Side-chain changes in a nanobody designed against a PadR family regulator

The target, a PadR family transcriptional regulator from Alphaproteobacteria, has the sequence MTRTRVPSPQTKKILSALLDEGDRGDYGYELIRRLGIKSGTLYPILMRLADQGFMEAEWRDPSPPGRPPRQVYRLTARGVELARQNPPELGRNVRASTGPATA

The starting binder, a nanobody of 120 residues, has the sequence QVQLQESGGGLVQAGGSLRLSCAASGSIDSFENLDWDRQAPGKQRELVATISAIGITEYADSVKGRFTISRDNAKNTVYLQMNSLKPEDTAVYYCNAREETPDGPERNYWGQGTQVTVSS

Modelled complex:
């Protein structure tokens, strides 16, 4: 049975931030800094979004020898749809790249 | 602050298997990456395997196809399943949690290590 799920306010913020970045994606530490959310909140949400097919990651930046590069996160097509259907509440602390209509 | 404790090391014959565990004193959900590194005597520590917060894995070429990293966030534990072990896999294996910081250098939390010895 399908259960009805509305994304949490913090999930909506993350979706909106990733929507604004498009195919370029964003780093986890930038999402933490820009959105004012903690890593303990961010990464479980990213994991769930990835499990549900709304988000993916790729390796970017050269790593030091013996270390992996950093990951960049971006929405899949299904994630873009989810983000557009679930915009964040106005007045939340969302970074300036959220679009000209709110600037 | 998290503390990490490795276990599951030991002596095993070539071709054998071991499973390493890394128990964390707190939630591992907050770390972007969890790693296994190893250091053989007289060698530099090298990355063996990494798993990201969303489950993406990468492996050193020397262990691809033989080792598998996994995580159980409910148990705050990271695993390394090591199959088809070779004498060159002999090393101390370390668990590492990486926390990226936007304003400073990344933070690393290391365990004390567990010895793996593979005999021919």
């Amino acid at each position: 049975m399908t259960r009805t799920r509305v994304p949490s306010p913090q999930t909506k913020k993350i979706l909106s931030a990733l929507l604004d970045e498009g195919d370029r994606g964003d780093y986890g530490y930038e999402l933490i800094r820009r959105l004012g959310i903690k890593s303990g909140t961010l990464y479980p949400i990213l994991m769930r979004l990835a499990d549900q097919g709304f988000m993916e990651a790729e390796w970017r930046d050269p790593s030091p020898p013996g270390r992996p590069p950093r990951q960049v996160y971006r929405l899949t097509a299904r994630g873009v749809e989810l983000a557009r259907q679930n915009p964040p509440e106005l007045g939340r602390n969302v970074r300036a790249s959220t679009g000209p209509a709110t600037a | 602050q998290v503390q990490l404790q490795e276990s599951g090391g030991g002596l095993v014959q070539a071709g054998g298997s071991l499973r390493l565990s890394c128990a964390a004193s707190g939630s591992i959900d907050s770390f972007e990456n969890l790693d296994w590194d190893r250091q053989a005597p007289g060698k530099q520590r090298e990355l063996v395997a990494t798993i990201s917060a969303i489950g993406i894995t990468e492996y050193a070429d020397s262990v691809k196809g033989r080792f598998t990293i996994s995580r159980d966030n409910a148990k705050n534990t990271v695993y390394l399943q090591m199959n088809s072990l070779k004498p060159e896999d002999t090393a101390v294996y370390y668990c590492n949690a990486r926390e990226e910081t936007p304003d400073g250098p990344e933070r690393n939390y290391w365990g004390q290590g567990t010895q793996v010895t593979v005999s021919s």

The site spans helical residues of the target, including Tyr29, Ser39, Tyr43, Met47 and Ala50, strand residues such as Trp59, Arg70, Gln71 and Tyr73, and the loop from Arg67 to Pro69. The nanobody meets it mainly through its three binding loops, CDR1, CDR2 and CDR3. Residues are numbered sequentially along each chain, not by an antibody scheme. Every structure and every effect on binding described here comes from computation, not from experiment.

The first design has aspartate in place of the binder's Glu32, a CDR1 residue that lies against the target's Tyr43 and hydrogen bonds to it and to Tyr73. The result is a predicted loss relative to the starting design, and the complex can no longer be modelled with confidence. Aspartate keeps the charge but is one carbon shorter, so it may fail to reach both tyrosine hydroxyls.

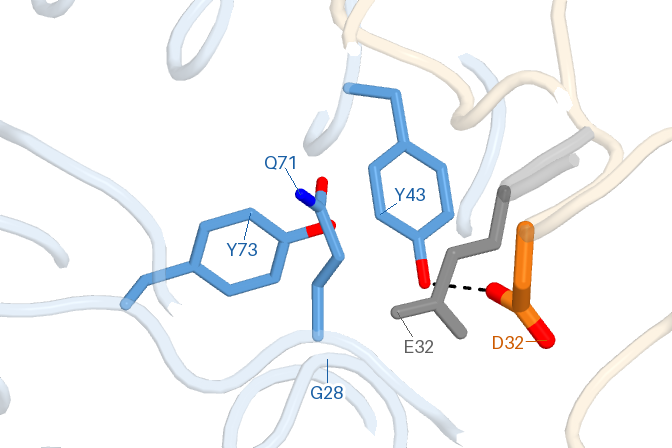
Aspartate in place of the binder's Glu32, near the target's Gly28, Tyr43, Gln71 and Tyr73, with the old side chain gray, the new one orange and target residues blue. Here and below, any dashes link polar atoms that lie close in one sampled model; the text counts only contacts that most of the models share.

Asparagine in place of Glu32 alters the same contact with the two target tyrosines. This too gives a predicted loss, with no dependable placement of the binder. An amide can hydrogen bond, but this one probably lacks the reach of glutamate, as well as its charge.

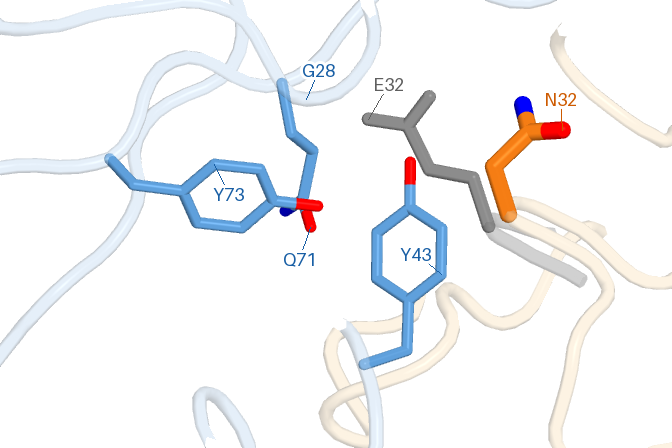
Asparagine in place of the binder's Glu32, with the target's Gly28, Tyr43, Gln71 and Tyr73.

In CDR2, valine is tried in place of Ile54, which rests against the target's Leu46, Met47, Ala50, Met55 and Tyr73. Predicted binding is essentially unchanged, and isoleucine stays. Valine keeps Leu46, Ala50 and Tyr73 while losing the methionines, which suggests that a smaller branched hydrocarbon covers the important part of this patch.

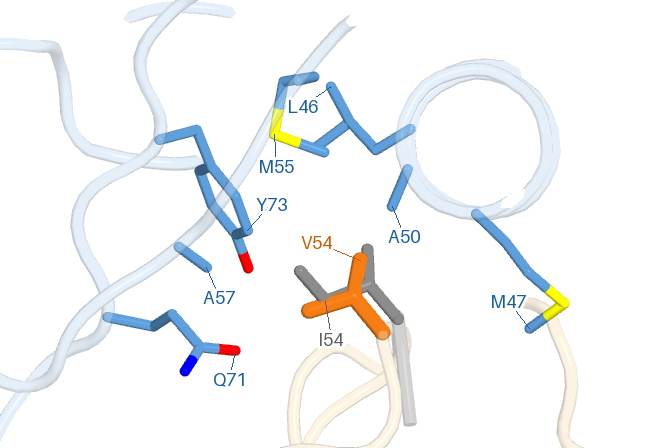
Valine in place of the binder's Ile54, among the target's Leu46, Met47, Ala50, Met55, Ala57, Gln71 and Tyr73.

Another design puts isoleucine in place of Glu32, the binder's link to the target's Tyr43 and Tyr73. A predicted loss follows, and the binding geometry becomes uncertain. Isoleucine might lie against an aromatic ring, but its side chain cannot accept a hydrogen bond, so nonpolar bulk appears to be no substitute here.

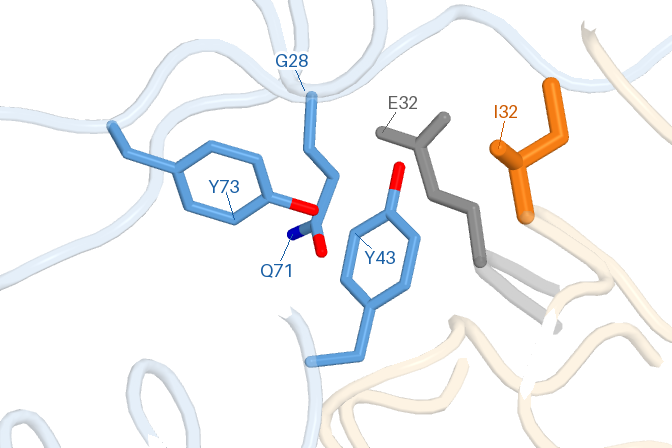
Isoleucine in place of the binder's Glu32, with the target's Gly28, Tyr43, Gln71 and Tyr73.

Glutamate in place of Thr50 changes a CDR2 residue that touches the target's Pro68. The design shows a predicted loss and yields no trustworthy model of the complex. A longer, charged side chain may be hard to accommodate beside a proline ring, which offers it no polar partner.

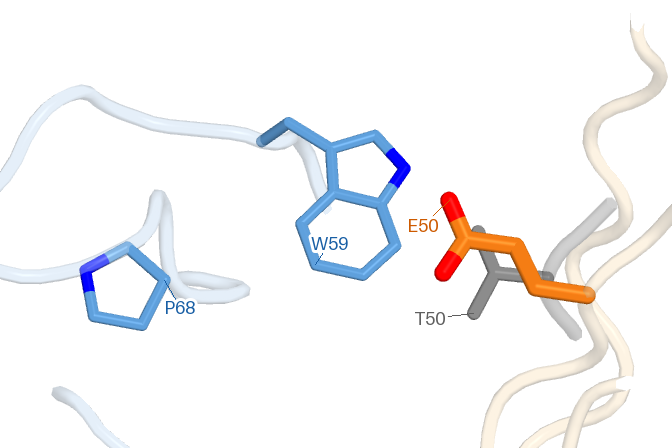
Glutamate in place of the binder's Thr50, near the target's Trp59 and Pro68.

In CDR3, aspartate is placed in the position of Glu99, which only grazes the target's Ser39. This brings a predicted gain, and the design becomes the best so far. Asp99 hydrogen bonds to Ser39, as does the binder's Arg107, while the binder's Thr101 settles against the target's Tyr29. In exchange, the binder's Ser30 leaves Ser39 and its Asp29 leaves Pro44. The shorter acid seems to hold its carboxylate at a better distance from the serine, though the accompanying rearrangement may also contribute.

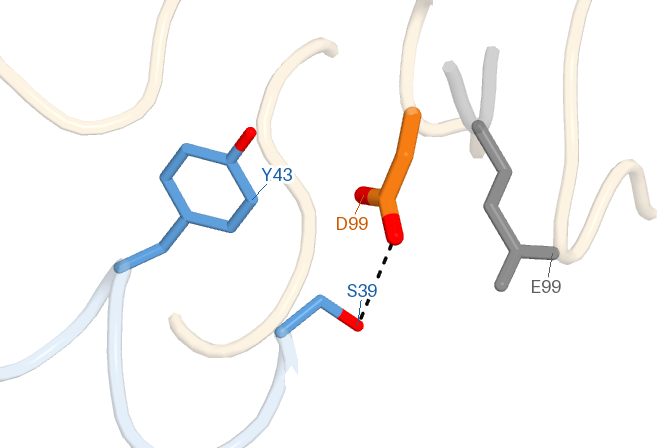
Aspartate in place of the binder's Glu99, beside the target's Ser39 and Tyr43.

With Asp99 carried forward, asparagine is again tried in place of Glu32, which still bonds to the target's Tyr43 and Tyr73. Against the best design so far, the predicted loss is large, and no reliable binding arrangement emerges. The new bonds to Ser39 apparently cannot make up for the missing glutamate.

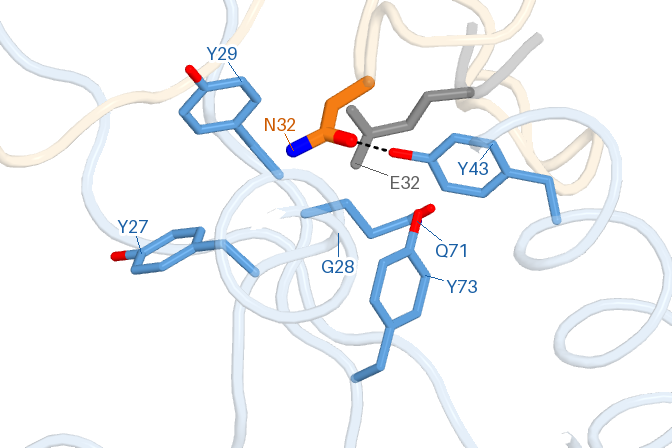
Asparagine in place of the binder's Glu32, with the target's Tyr27, Gly28, Tyr29, Tyr43, Gln71 and Tyr73.

Valine in place of Ala53 enlarges a CDR2 side chain that sits on the target's Tyr43. The outcome is a predicted gain, and Val53 joins Asp99 in the best design so far. Valine keeps the tyrosine contact and also reaches Met47, although the neighboring Ile54 of the binder draws away from Leu46. The added methyl groups probably bury more of this nonpolar helix surface.

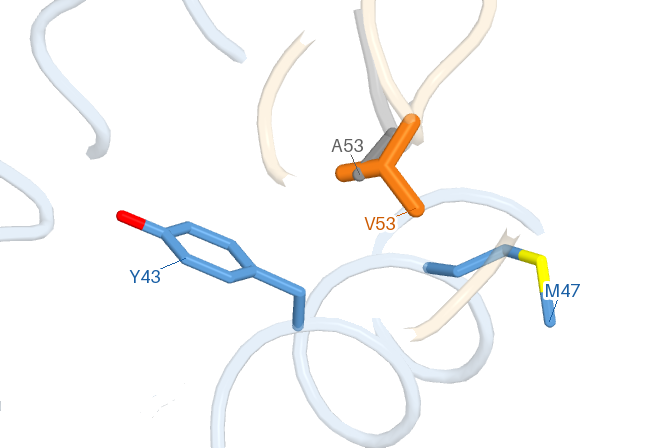
Valine in place of the binder's Ala53, beside the target's Tyr43 and Met47.

Further along CDR2, a design has aspartate in place of Ile56, which now contacts the target's Ala57 and Trp59. It produces a predicted gain, so Asp56 is kept as well. Aspartate gives up Ala57 but stays against Trp59 and forms a hydrogen bond to Gln71. The binder's Ser52 also closes on Trp59 and Gln71, while its Pro102 loses touch with Arg70. The likely advantage is a side chain that can both lie beside the tryptophan and pair with the glutamine amide.

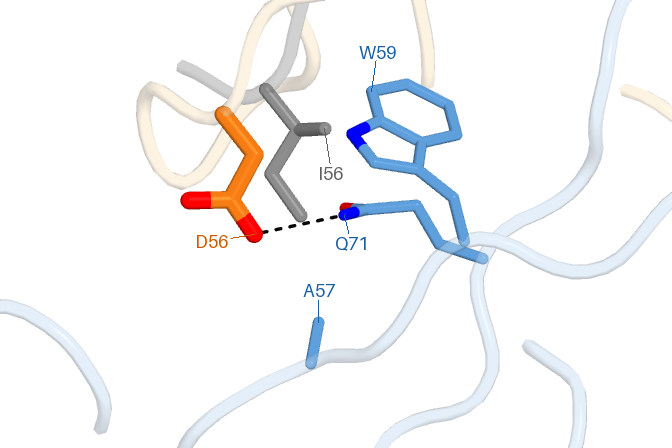
Aspartate in place of the binder's Ile56, near the target's Ala57, Trp59 and Gln71.

Threonine is then tried in place of Ile54, which in the best design so far touches the target's Ala50 and Ala57. The change leads to a predicted loss. Threonine retains both alanines, adds Tyr73 and hydrogen bonds to Gln71. Nearby, the binder's Val53 gains Tyr73, its Asn73 gains Met47, and its Glu58 bonds to Trp59, but the backbone bond from its Thr57 to Trp59 disappears. More contacts need not mean a better interface. Since the similarly shaped valine was tolerated earlier, the cost may lie in bringing a hydroxyl into a nonpolar patch, or in the lost backbone bond.

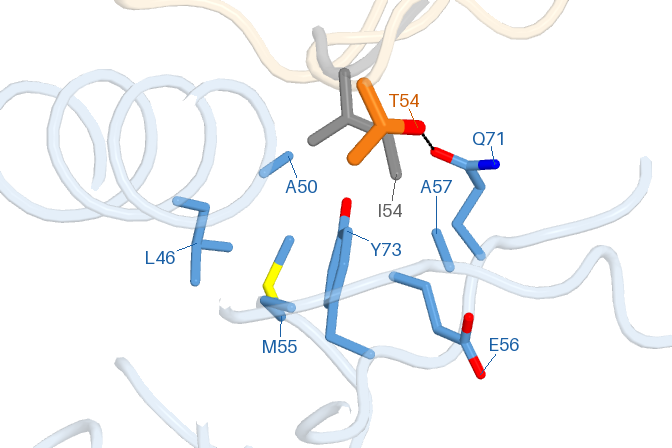
Threonine in place of the binder's Ile54, among the target's Leu46, Ala50, Met55, Glu56, Ala57, Gln71 and Tyr73.

Serine in place of Asp29 changes a CDR1 residue that by now leans on the target's Met47. There is neither a clear predicted gain nor a loss, and aspartate is retained. Serine makes the same contact, so the charge seems to matter little here.

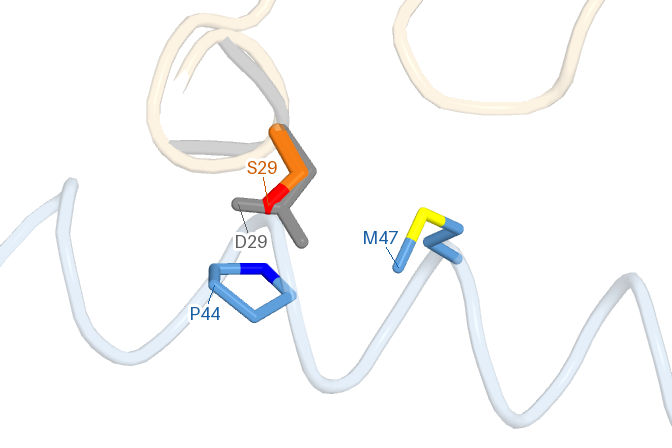
Serine in place of the binder's Asp29, near the target's Pro44 and Met47.

The next design has arginine in place of Ser52, a CDR2 residue that touches the target's Trp59 and Gln71 and hydrogen bonds to the latter. A predicted loss results. Arginine still touches both, but bonds to the backbone of the target's Pro69 instead of to Gln71. The binder's Thr50 and the backbone of its Thr57 both lose their hold on Trp59, suggesting that the long side chain disturbs the close fit of CDR2.

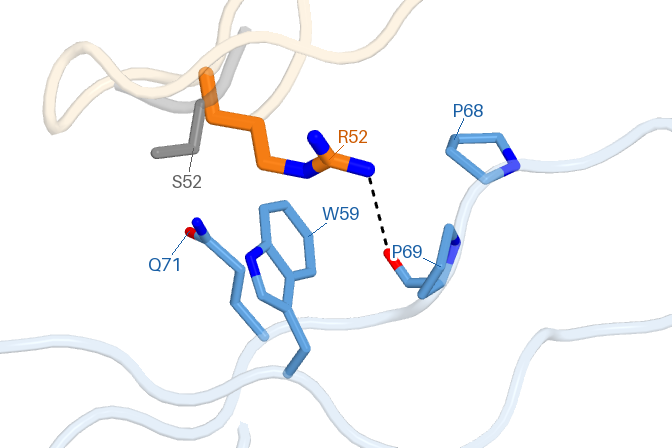
Arginine in place of the binder's Ser52, with the target's Trp59, Pro68, Pro69 and Gln71.

Tryptophan in place of Phe31 enlarges a CDR1 ring that makes only glancing contact with the target's Tyr43. Predicted binding stays about level, and the change is not adopted. Tryptophan hardly meets Tyr43 either, so its extra surface presumably goes unused.

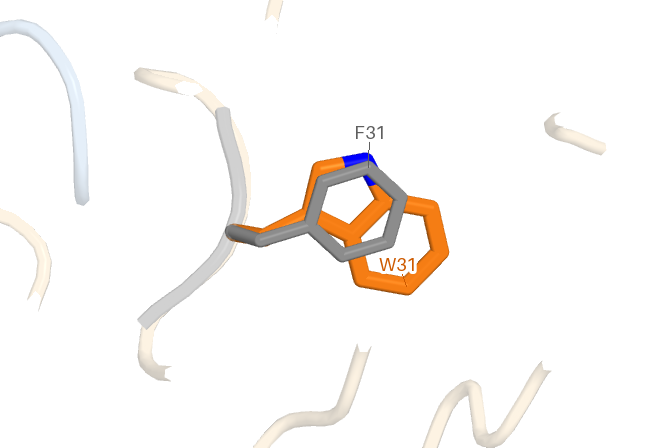
Tryptophan in place of the binder's Phe31, with no target residue close enough to be drawn.

Lysine is tried in place of Ile54, the binder's contact with the target's Ala50 and Ala57. The predicted loss is large, and the binder cannot be positioned reliably. Together with the valine and threonine results, this suggests that the patch favors hydrocarbon and is particularly unsuited to a long, charged side chain.

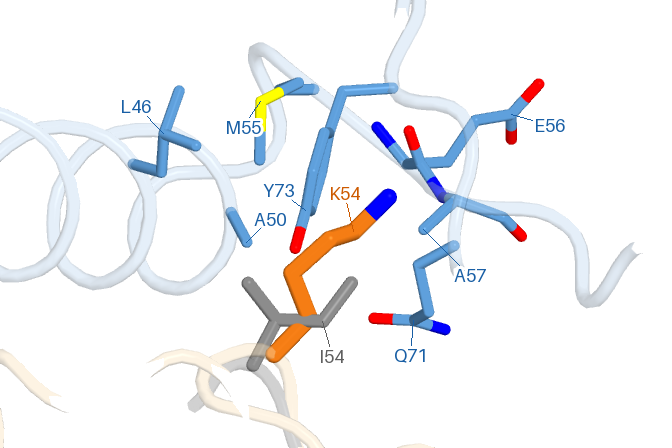
Lysine in place of the binder's Ile54, laid onto the earlier design's pose, among the target's Leu46, Ala50, Met55, Glu56, Ala57, Gln71 and Tyr73.

Lysine in place of Asp99 reverses the charge of a residue that bonds to the target's Ser39 and now also rests on Tyr43. This causes a large predicted loss. Lysine makes no lasting contact with the target, the binder's Arg107 lets go of Ser39, and its Thr101 leaves Tyr29. New contacts from the binder's Glu32 to Tyr73, Arg98 to the Pro69 backbone and Arg107 to Pro68 do not compensate. A short acid seems to organize this part of CDR3 better than either longer side chain.

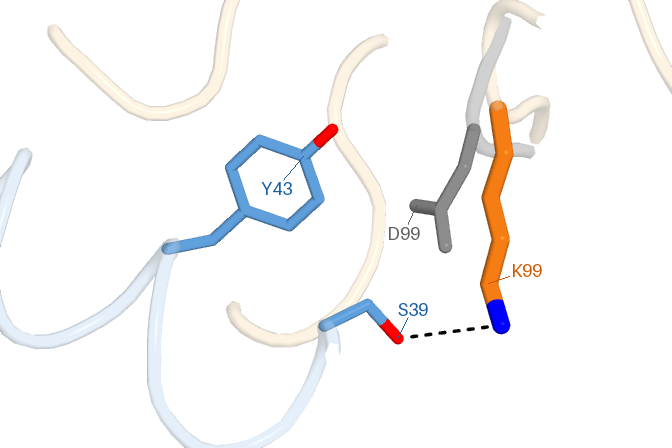
Lysine in place of the binder's Asp99, near the target's Ser39 and Tyr43.

Back in CDR1, a design carries aspartate in place of Asn33, which scarcely brushes the target's Trp59. It incurs a large predicted loss, leaving the structure of the complex in doubt. So faint a contact does not explain the result, although a new charge next to the binder's Glu32 might unsettle the loop.

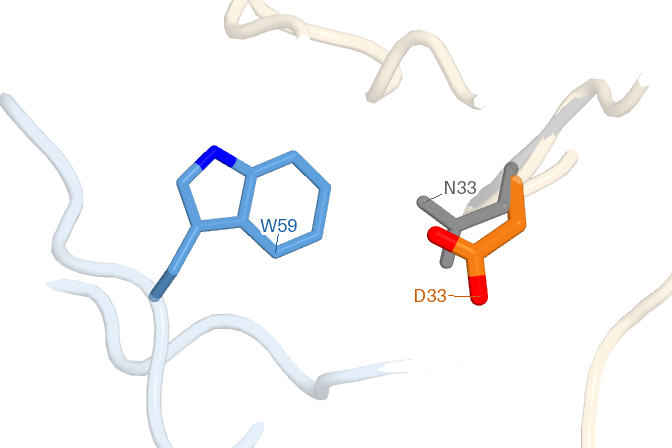
Aspartate in place of the binder's Asn33, laid onto the earlier design's pose, beside the target's Trp59.

Leucine in place of Asp103 changes a CDR3 residue in marginal contact with the target's Arg67. Here the predicted loss is large, with no convincing model of the bound state. Direct contacts again offer little explanation. Aspartate may support the turn of the loop or be drawn toward nearby target arginines.

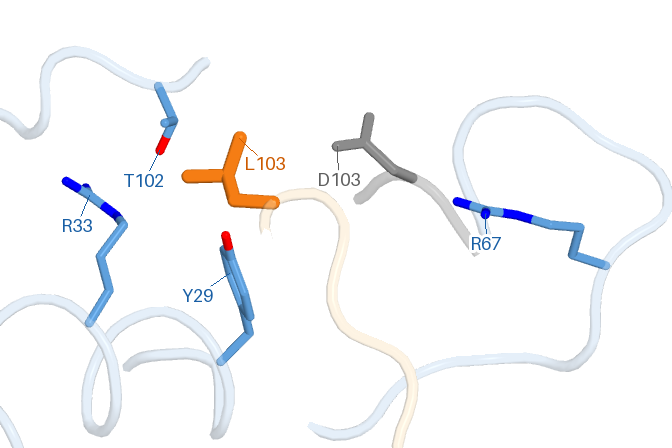
Leucine in place of the binder's Asp103, laid onto the earlier design's pose, with the target's Tyr29, Arg33, Arg67 and Thr102.

Phenylalanine is tried in place of the adjacent Pro102, which lies on the target's Tyr29 and hydrogen bonds through its backbone to Arg67. A large predicted loss ensues. The new ring instead meets the target's Ile32 and Arg33, while the binder's Asp99 comes off Tyr43 and its Thr101 off Tyr29. Proline's compact, rigid ring probably holds CDR3 in a shape that serves its neighbors too.

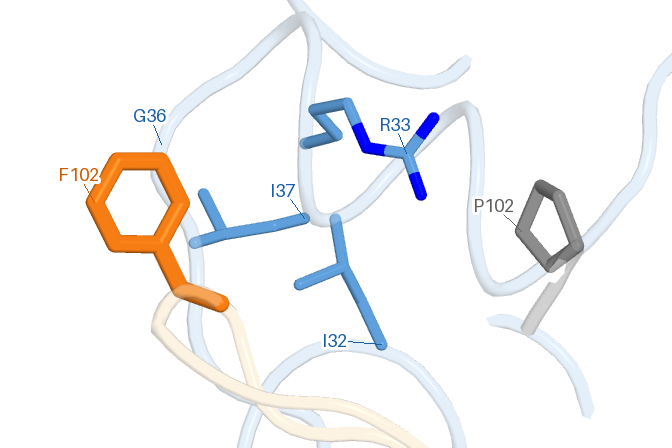
Phenylalanine in place of the binder's Pro102, with the old binder laid onto the new pose, near the target's Ile32, Arg33, Gly36 and Ile37.

Tryptophan in place of Arg98 changes the CDR3 residue that rests against the target's Pro68. The design suffers a large predicted loss. Tryptophan keeps the Pro68 contact, the binder's Glu100 gains Tyr29 and a salt bridge to Arg70, and its Pro102 reaches Ile32, but its Thr101 is displaced from Tyr29. The contacts alone do not account for so large an effect, though the bulky ring may reshape the loop.

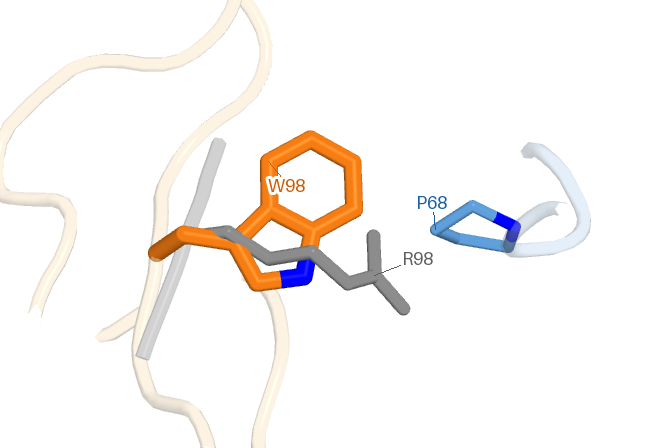
Tryptophan in place of the binder's Arg98, beside the target's Pro68.

The best design overall combines valine in place of Ala53, aspartate in place of Ile56 and aspartate in place of Glu99. It shows a large predicted gain over the start, and its interface is modelled with confidence. Its sequence is QVQLQESGGGLVQAGGSLRLSCAASGSIDSFENLDWDRQAPGKQRELVATISVIGDTEYADSVKGRFTISRDNAKNTVYLQMNSLKPEDTAVYYCNARDETPDGPERNYWGQGTQVTVSS

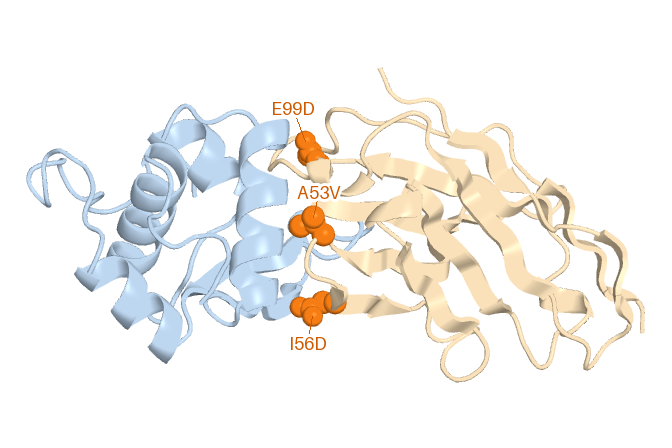
The whole final complex, with the target pale blue, the binder pale orange and the side chains that differ from the start shown as orange spheres.

For this target, the predictions favor a binder with glutamate at position 32 to span the target's Tyr43 and Tyr73, and aspartate at 99 to bond with Ser39 alongside the binder's Arg107. They favor branched hydrocarbon side chains at binder positions 53 and 54, over the target's Tyr43, Met47, Ala50 and Ala57. Beside the target's Trp59 and Gln71, they prefer compact polar residues, serine at 52 and aspartate at 56, with threonine retained at 50. In CDR3, they favor keeping Arg98 against the target's Pro68, and Thr101 and Pro102 against its Tyr29 and Arg67.

Binder positions 29 and 31 tolerate the changes tried. The predictions weigh against a shorter or nonpolar side chain at 32, a polar one at 54, long charged ones at 50, 52 or 99, and large aromatic rings at 98 or 102. They also favor leaving the binder's Asn33 and Asp103 in place, since a residue that hardly contacts the target can still matter greatly to predicted binding.